# Side-chain swaps in a minibinder against a Nitrospirota outer membrane lipoprotein

The target was an outer membrane lipoprotein from Nitrospirota, possibly a single domain of it.

Target sequence: MEMKKSTWRKGVILSILALLLTSPLMAEENPYDKAVRAYMKKDFRTAVKYLKEYVAQKPDAQAYYLLGYALYKQKRHAESAKYFEEAYILDPNISPVITK

Starting binder: QSNEIRIFNLEELKEAVDKALELKTMFIVLGKSDSESQKEFLSILKSIVLTEEESKDEKVKKYLKEEEPELKGLKRAYDNQ

Backbone model:
């Protein structure tokens, strides 16, 4: 007996409880939200730091796009181009502009 | 179709690209945009695409041929209108 299903359920239950404890009232902020706040303040160096942390956890087209833009604003064009390309690879139609 | 064709010199084109990227990033990050900002973005996109198609300025042609991924994304947004 190497593994039991009850141990697996306890892992799932603990994960659900952790999500409940991290409600908005707990106010813990993930790296993406920290990066957006930095972006809003035009702190592109800090935005890059948190965005790199975020995408290390999971690929995300929107996060890659913002990362490319933050690097573009810092004139780090070679790095910016690579992250814009990653965004378009994940979502070839990343564009919020509504067309008719 | 539009009767207005904007042919940018290199500096005006760089400013237009910078503004278009600023607006597109704001739309992506905020998940929405107001009507005035959308109209401005589309007007800039049209001007950039027309400049790519119509410009005879060698500096402009070189800049556009160096094909930054951000320019590809801006053109795709225009083509999808």
């Amino acid at each position: 007996m190497e593994m039991k299903k009850s141990t697996w359920r306890k892992g799932v239950i603990l994960s659900i409880l952790a999500l409940l404890l991290t409600s908005p009232l707990m106010a813990e902020e993930n790296p993406y939200d920290k990066a957006v706040r930095a972006y809003m303040k035009k702190d592109f160096r800090t935005a890059v730091k948190y965005l790199k942390e975020y995408v290390a956890q999971k690929p995300d087209a929107q996060a890659y796009y913002l990362l490319g833009y933050a690097l573009y604003k810092q004139k780090r064009h070679a790095e910016s181009a690579k992250y814009f390309e990653e965004a378009y690879i994940l979502d070839p139609n990343i564009s919020p502009v509504i067309t008719k | 179709q539009s009767n207005e064709i904007r042919i940018f010199n290199l500096e005006e084109l760089k400013e237009a690209v910078d503004k278009a990227l600023e607006l597109k990033t704001m739309f992506i990050v905020l998940g929405k945009s107001d009507s005035e900002s959308q109209k401005e973005f589309l007007s800039i996109l049209k001007s950039i695409v027309l400049t790519e198609e119509e410009s005879k300025d060698e500096k402009v042609k070189k800049y556009l041929k160096e094909e930054e991924p951000e320019l590809k994304g801006l053109k795709r947004a225009y083509d999808n209108q």

Every structure and binding effect here was a computed estimate, and none was measured.

## Step 1: T25V + E67H

In the binder's first helix, Thr25 lay against target Tyr39 and Tyr69, while Glu67, in the third, had no steady partner. Introduced into the binder, T25V + E67H gave a predicted affinity that was compromised, so the starting design remained the running best.

Val25 added target Tyr65, and His67 met target His77. However, binder Lys24 and Met26 lost their hydrogen bonds to target Tyr88 and Tyr39, respectively, which may have outweighed the extra packing.

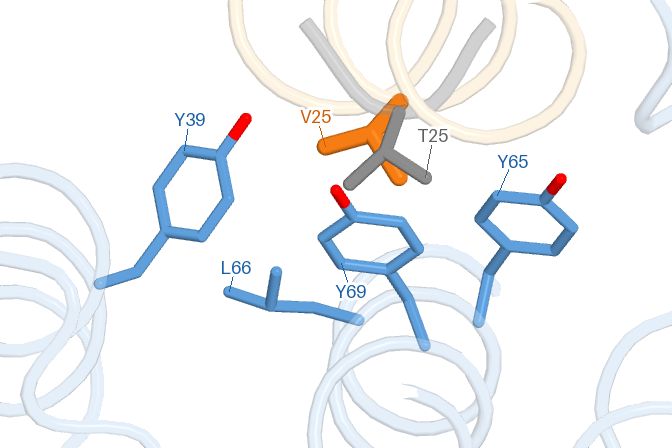
T25V near target Tyr39, Tyr65, Leu66 and Tyr69, with the old side chain gray, the new one orange and target residues blue. Each close-up shows one of several predicted models, with close polar atoms joined by dashes; the text goes by what most predictions agree on, which may be fewer bonds.

## Step 2: L21H + E22P

Binder Leu21 rested on target Tyr69 and Tyr72, and its neighbor Glu22 only grazed target Tyr39 and Tyr69. The variant's affinity was estimated to be far lower than that of the running best.

No reliable complex emerged. Histidine is a polar substitute for a leucine lying on aromatic rings, and proline disrupts a helix, so either swap could have been responsible.

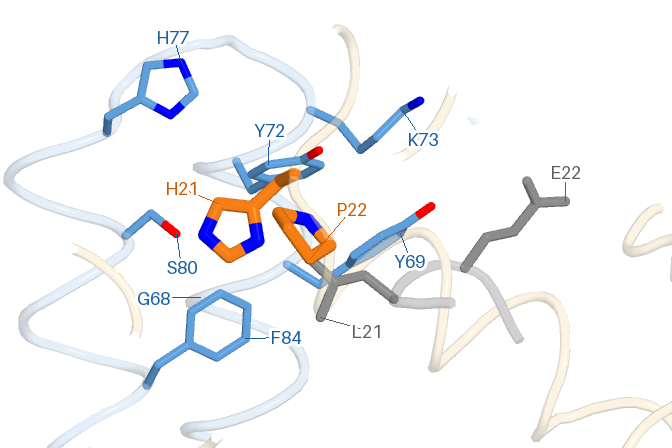
L21H + E22P overlaid on the earlier pose, near target Tyr69, Tyr72 and Lys73.

## Step 3: P69I + E70Q

In the binder's third helix, Pro69 touched target Ala81, Phe84 and Glu85, and Glu70 leaned on Phe84. With P69I + E70Q, the binder was predicted to hold the target more firmly, and this became the running best.

Ile69 kept Ala81 and Glu85, while Gln70 spanned target Phe84 and Tyr72. Binder Glu67 gained packing and a hydrogen bond with target His77, although binder Asp18 lost its salt bridge to target Lys73. Replacing proline may have steadied the helix, and a neutral amide may have suited the aromatic patch better than a charge.

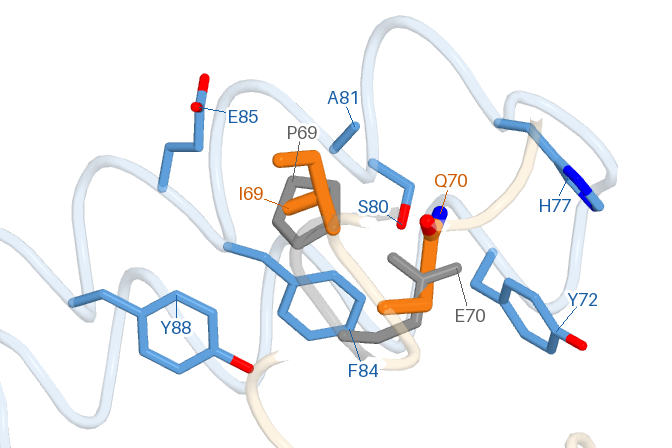
P69I + E70Q beside target Tyr72, Ala81, Phe84 and Glu85.

## Step 4: E22M + I28Q

Binder Glu22 was peripheral, whereas Ile28 had nestled against target Gln62, Tyr65 and Ile94 from the start. E22M + I28Q produced what was modelled as a much looser binder than the running best.

Its placement on the target was uncertain. A polar amide plausibly fitted the largely hydrophobic site of Ile28 poorly, though Met22 may have contributed.

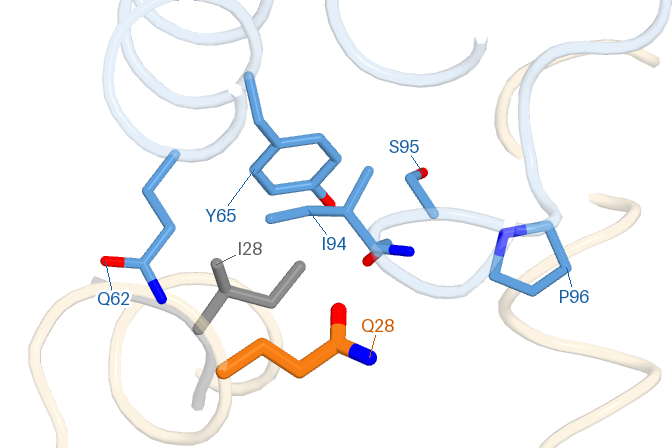
I28Q among target Gln62, Tyr65, Ile94, Ser95 and Pro96.

## Step 5: K14A + L21G

Binder Lys14 made no lasting contact, and Leu21 covered target Tyr69 and Tyr72. Together, these swaps gave a predicted affinity that was severely compromised.

No dependable pose was found. Glycine removes the side chain and destabilizes helices. Taken with step 2, this suggested that the tyrosines needed leucine's nonpolar bulk, although position 21 never changed alone.

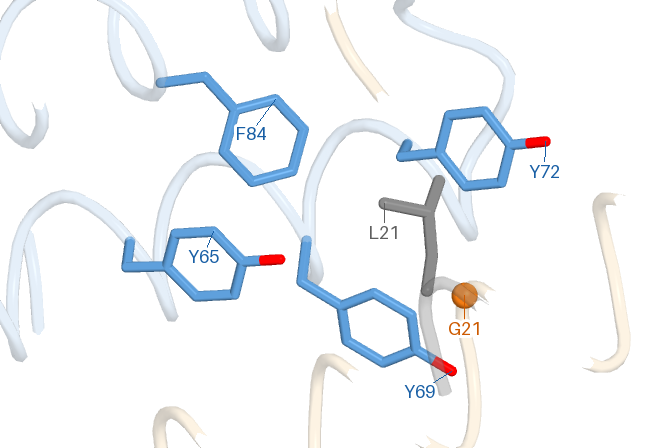
L21G overlaid on the earlier pose, facing target Tyr65, Tyr69, Tyr72 and Phe84.

## Step 6: T25E + A77E

Binder Thr25 sat among target Tyr39, Tyr65 and Tyr69, while Ala77, in the third helix, brushed target Ser95. The T25E + A77E variant's estimated affinity fell well below that of the running best.

The binding arrangement was unresolved. Burying a carboxylate among tyrosines would cost favorable interactions with water, a possible explanation alongside the added bulk and charge at position 77.

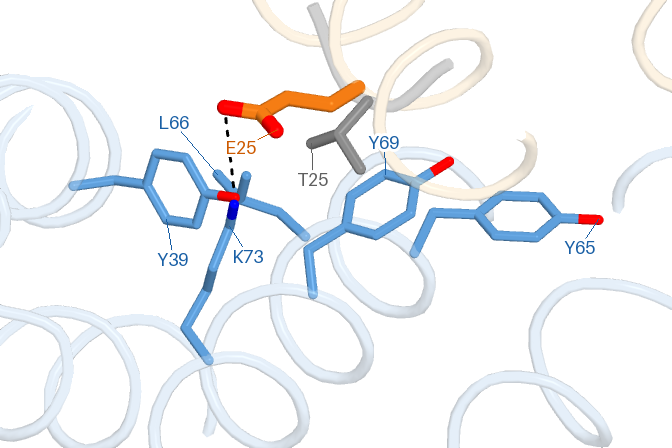
T25E with target Tyr39, Tyr65, Leu66, Tyr69 and Lys73.

## Step 7: V17I + D18Q

Binder Val17 skimmed target Tyr72, and Asp18 both lay against that residue and hydrogen-bonded to it. With V17I + D18Q, the binder was expected to hold the target much less firmly.

Ile17 remained marginal, and Gln18 only grazed target Tyr72 and Lys73. Binder Glu67 formed a hydrogen bond to Tyr72 but stopped packing against target His77. The short, charged aspartate may have fitted this edge better than a longer amide.

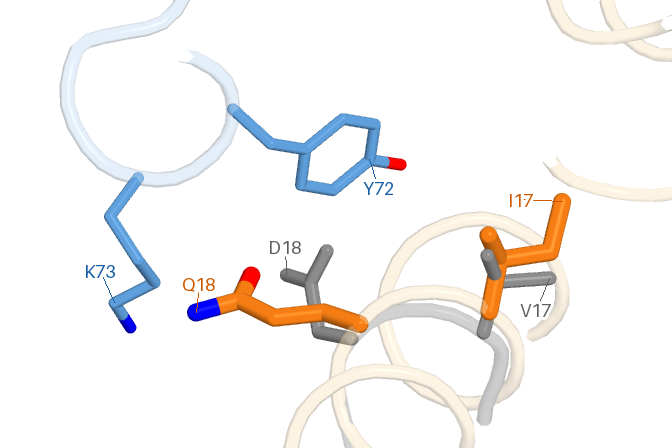
V17I + D18Q next to target Tyr72 and Lys73.

## Step 8: E22Y + Q81L

Binder Glu22 made glancing contact with target Tyr39 and Tyr69, as did the terminal Gln81 with target Ile98. The resulting binder was predicted to be far looser than the running best.

It had no trustworthy pose, and the faint original contacts did not explain so large a decline.

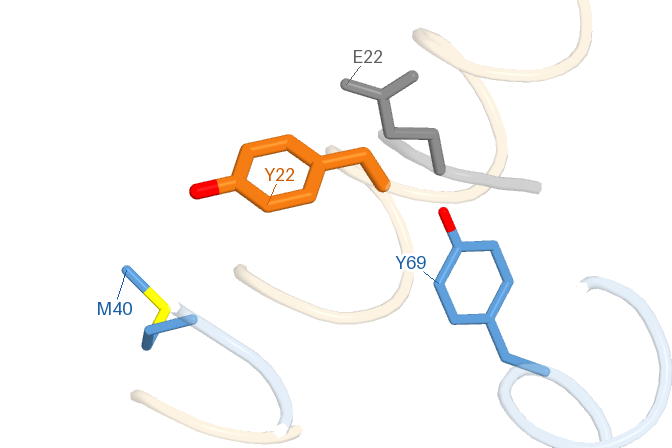
E22Y near target Met40 and Tyr69.

## Step 9: D18N + F41M

Binder Asp18 was hydrogen-bonded to target Tyr72, while Phe41, in the second helix, had no consistent target contact. Introducing D18N + F41M sharply reduced the computed affinity.

The complex could not be modelled with confidence. Asparagine keeps aspartate's size without its charge, so this and step 7 hinted that the carboxylate mattered. Replacing Phe41 might also have disturbed the binder's fold.

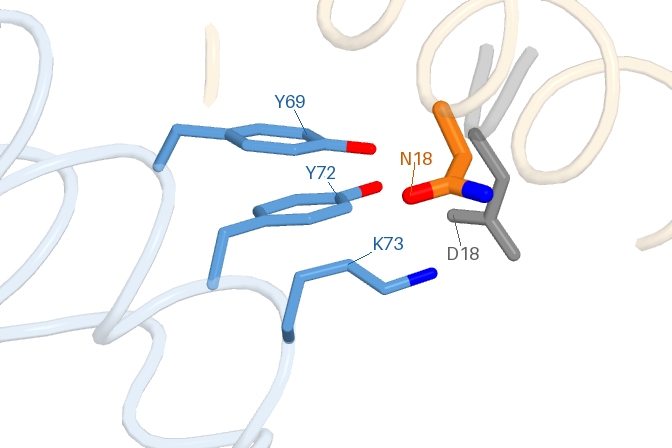
D18N beside target Tyr69, Tyr72 and Lys73.

## Step 10: F27I + L30R

In the binder's first helix, Phe27 rested on target Pro96, and Leu30 lightly touched target Met40. This variant's affinity was estimated to be much lower than that of the running best.

No convincing pose remained. Aromatic faces stack well on proline, an interaction isoleucine cannot reproduce, and arginine put a charge near a nonpolar patch. Either could have hurt.

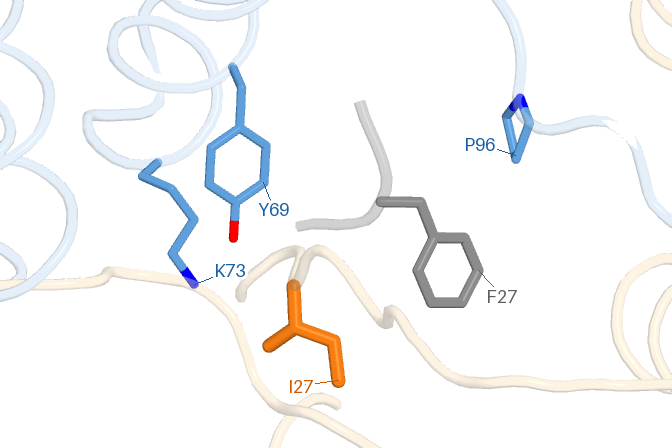
F27I overlaid on the earlier pose, with target Tyr69, Lys73 and Pro96.

## Step 11: K24M + S33P

Binder Lys24 ran along target Tyr65, Ser95 and Pro96, while Ser33, in a loop, had no regular partner. With K24M + S33P, the modelled binder held the target more firmly, and it became the running best.

Met24 kept Tyr65 and Pro96, and Pro33 just reached target Val97. The third helix also engaged further: binder Gln70 hydrogen-bonded to the backbone of target His77, while binder Lys72 and the Gly73 backbone met target Tyr88. Methionine probably supplied lysine's reach without burying a charge, and proline may have stiffened the loop. Their contributions could not be separated.

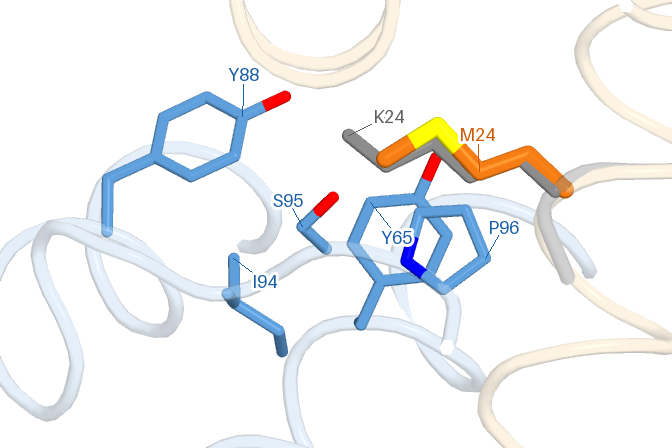
K24M among target Tyr65, Tyr88, Ile94, Ser95 and Pro96.

## Step 12: L30Y + K72Q

Binder Leu30 now contacted target Tyr39, and binder Lys72 lay on target Tyr88. L30Y + K72Q yielded a looser predicted binder than the running best.

Tyr30 shifted to target Met40, while Gln72 retained Tyr88. Binder Asp18 and Gln70 both stopped packing against target Tyr72, so the larger ring may have nudged the whole interface.

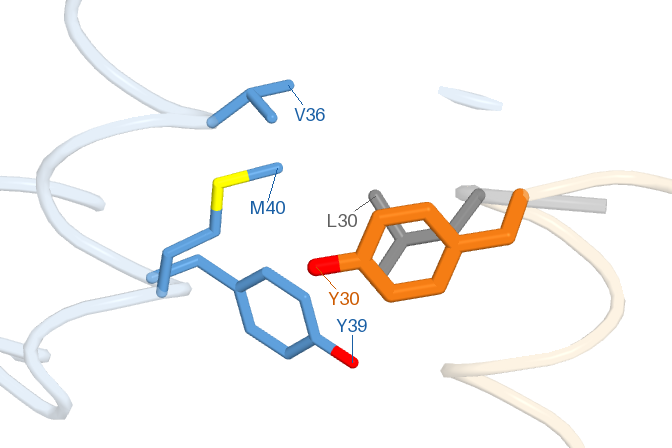
L30Y near target Val36, Tyr39 and Met40.

## Step 13: E67Q + A77G

Binder Glu67 was hydrogen-bonded to target His77, and binder Ala77 sat against target Pro96. Introduced into the binder, these swaps gave a diminished predicted affinity.

Gln67 left the histidine and only skimmed target Tyr72, while Gly77 scarcely reached target Ser95 and Pro96. Binder Gln70 lost its hydrogen bond to His77 too. Removing a charge and a methyl group apparently loosened the third helix's hold at both ends.

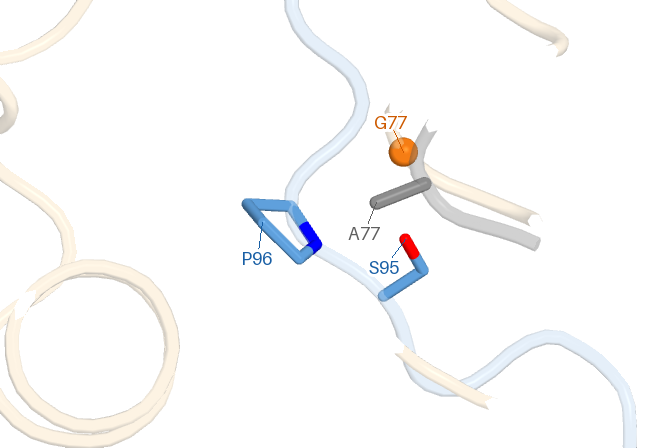
A77G opposite target Ser95 and Pro96.

## Step 14: Q70N + N80Q

Binder Gln70 touched target Tyr72 and Phe84 and bonded to the His77 backbone, while binder Asn80 grazed target Ser95. The variant's affinity was estimated to be close to that of the running best, which was retained.

Asn70 kept those contacts and added hydrogen bonds to target Ser80 and the Ala81 backbone, and binder Gln80 bonded to Ser95. Binder Asp18 traded target Tyr72 for a salt bridge with Lys73. The new bonds may simply have replaced bonds to water or offset that trade.

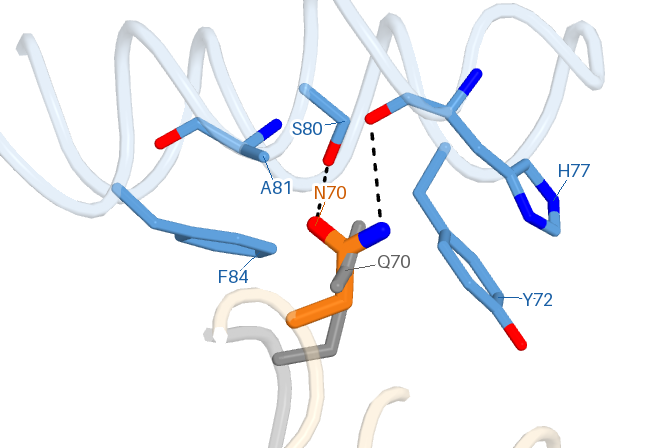
Q70N among target Tyr72, His77, Ser80, Ala81 and Phe84.

## Step 15: F27E + I69F

Binder Phe27 lay on target Pro96, and Ile69 on target Ala81 and Glu85. With F27E + I69F, the binder's predicted hold was far weaker.

Both replacements kept those partners, but binder Ile28 lost target Pro96, and binder Val29 lost target Tyr39. Glutamate was probably a poor cover for proline, and the ring at position 69 may have been too bulky.

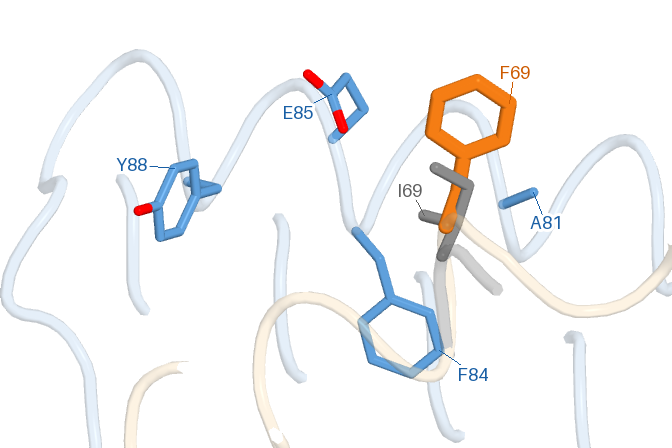
I69F beside target Ala81, Phe84, Glu85 and Tyr88.

## Step 16: T25M + P33I

Binder Thr25 occupied the cluster of target Tyr39, Tyr65 and Tyr69, and Pro33 brushed target Val97. This pair made a much looser binder than the running best, according to the prediction.

Met25 additionally reached target Leu66, and Ile33 met target Pro96, while binder Asp18 lost its hydrogen bond to target Tyr72. The contacts did not readily explain the drop, though crowding at position 25 or a more flexible loop might have.

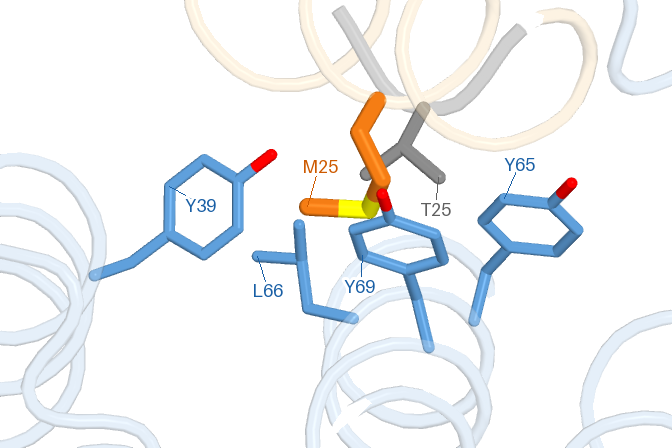
T25M with target Tyr39, Tyr65, Leu66 and Tyr69, the old binder overlaid on the new pose.

## Step 17: E22Q + I69F

Binder Glu22 lay at the fringe of target Tyr39 and Tyr69, while binder Ile69 contacted target Ala81 and Glu85. Introducing E22Q + I69F greatly compromised the computed affinity.

Gln22 settled on target Tyr69, and Phe69 kept isoleucine's partners. As in step 15, binder Val29 lost target Tyr39, and Asp18 lost its bond to target Tyr72. The repetition cast suspicion on the shared phenylalanine, though every swap of Glu22 had also accompanied a large decline.

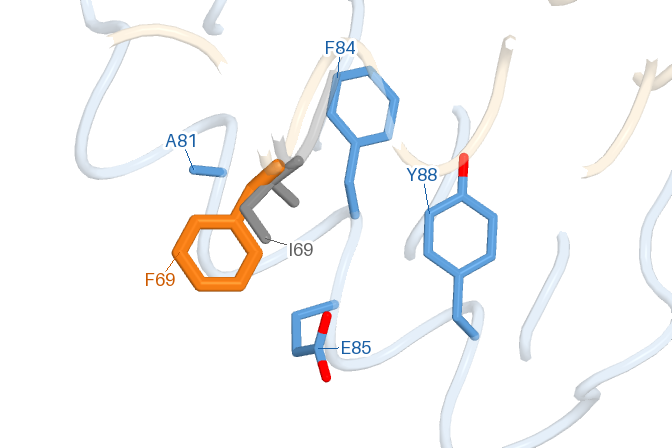
I69F facing target Ala81, Phe84, Glu85 and Tyr88.

## Step 18: V29H + Q70L

Binder Val29 fitted among target Val36, Tyr39 and Leu66, and Gln70 combined aromatic packing with a bond to the target His77 backbone. The variant's estimated affinity was far below that of the running best.

No pose was credible. Histidine brought a larger, polar ring to a nonpolar site, while leucine could not make glutamine's side-chain hydrogen bonds. Both were plausible mismatches.

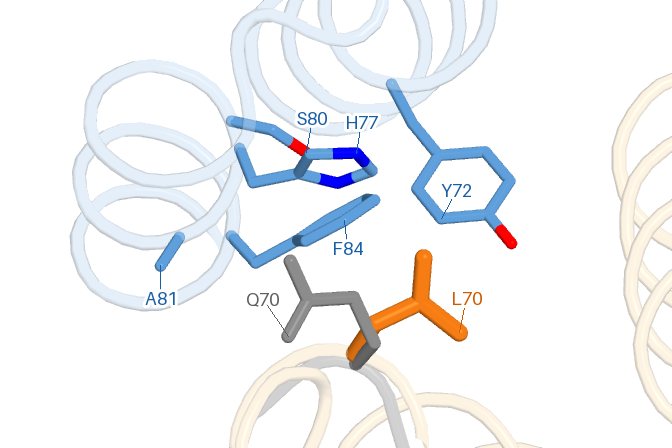
Q70L near target Tyr72, His77, Ser80, Ala81 and Phe84.

## Step 19: L30Y + I69L

Binder Leu30 leaned on target Tyr39, and Ile69 on target Ala81 and Glu85. With L30Y + I69L, the binder was modelled as holding the target much less firmly.

Tyr30 again moved to target Met40, and Leu69 kept only Ala81. Binder Val29 and Asp18 lost the same interactions as in step 17. The decline exceeded that of step 12, which shared L30Y, suggesting that isoleucine's particular shape mattered.

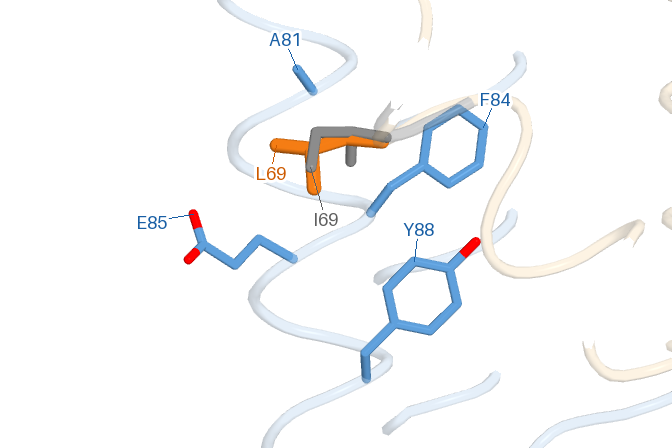
I69L beside target Ala81, Phe84, Glu85 and Tyr88.

## The final design and what the target wants

The best design came from step 11 and carried K24M + S33P + P69I + E70Q. Its interface was modelled with confidence, and its predicted binding was far better than that of the starting binder.

Final binder: QSNEIRIFNLEELKEAVDKALELMTMFIVLGKPDSESQKEFLSILKSIVLTEEESKDEKVKKYLKEEEIQLKGLKRAYDNQ

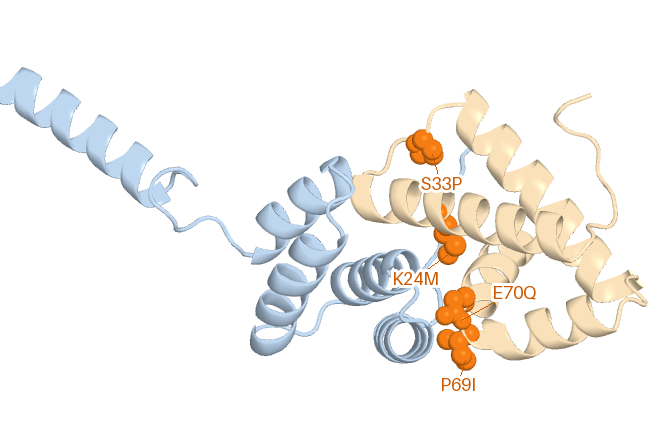
The final complex, with the target pale blue, the binder pale orange and side chains changed from the start as orange spheres.

Because swaps came in pairs, preferences at single positions remained inferences. On the binder's first helix, the predictions favored nonpolar side chains over the target's tyrosine-rich surface and adjoining loop: Leu21 on Tyr69 and Tyr72, Met24 and Ile28 by Tyr65 and Pro96, Phe27 on Pro96, and Val29 and Leu30 by Tyr39. They also favored a small, uncharged Thr25 among the tyrosines, acidic Asp18 and Glu22 at the edge, and Pro33 in the following loop.

On the third helix, they favored Glu67 by target His77, isoleucine at 69 against target Ala81 and Glu85, and a neutral amide, glutamine or asparagine, at 70. Binder Lys72 and Gly73 against target Tyr88, and Ala77 against target Pro96, extended that surface.

The predictions disfavored charged or polar replacements in the hydrophobic center, proline or glycine at the first-helix positions tried, and extra bulk at binder positions 25, 30 and 69. Added contacts, including the recurring salt bridge to target Lys73, did not by themselves signal tighter predicted binding.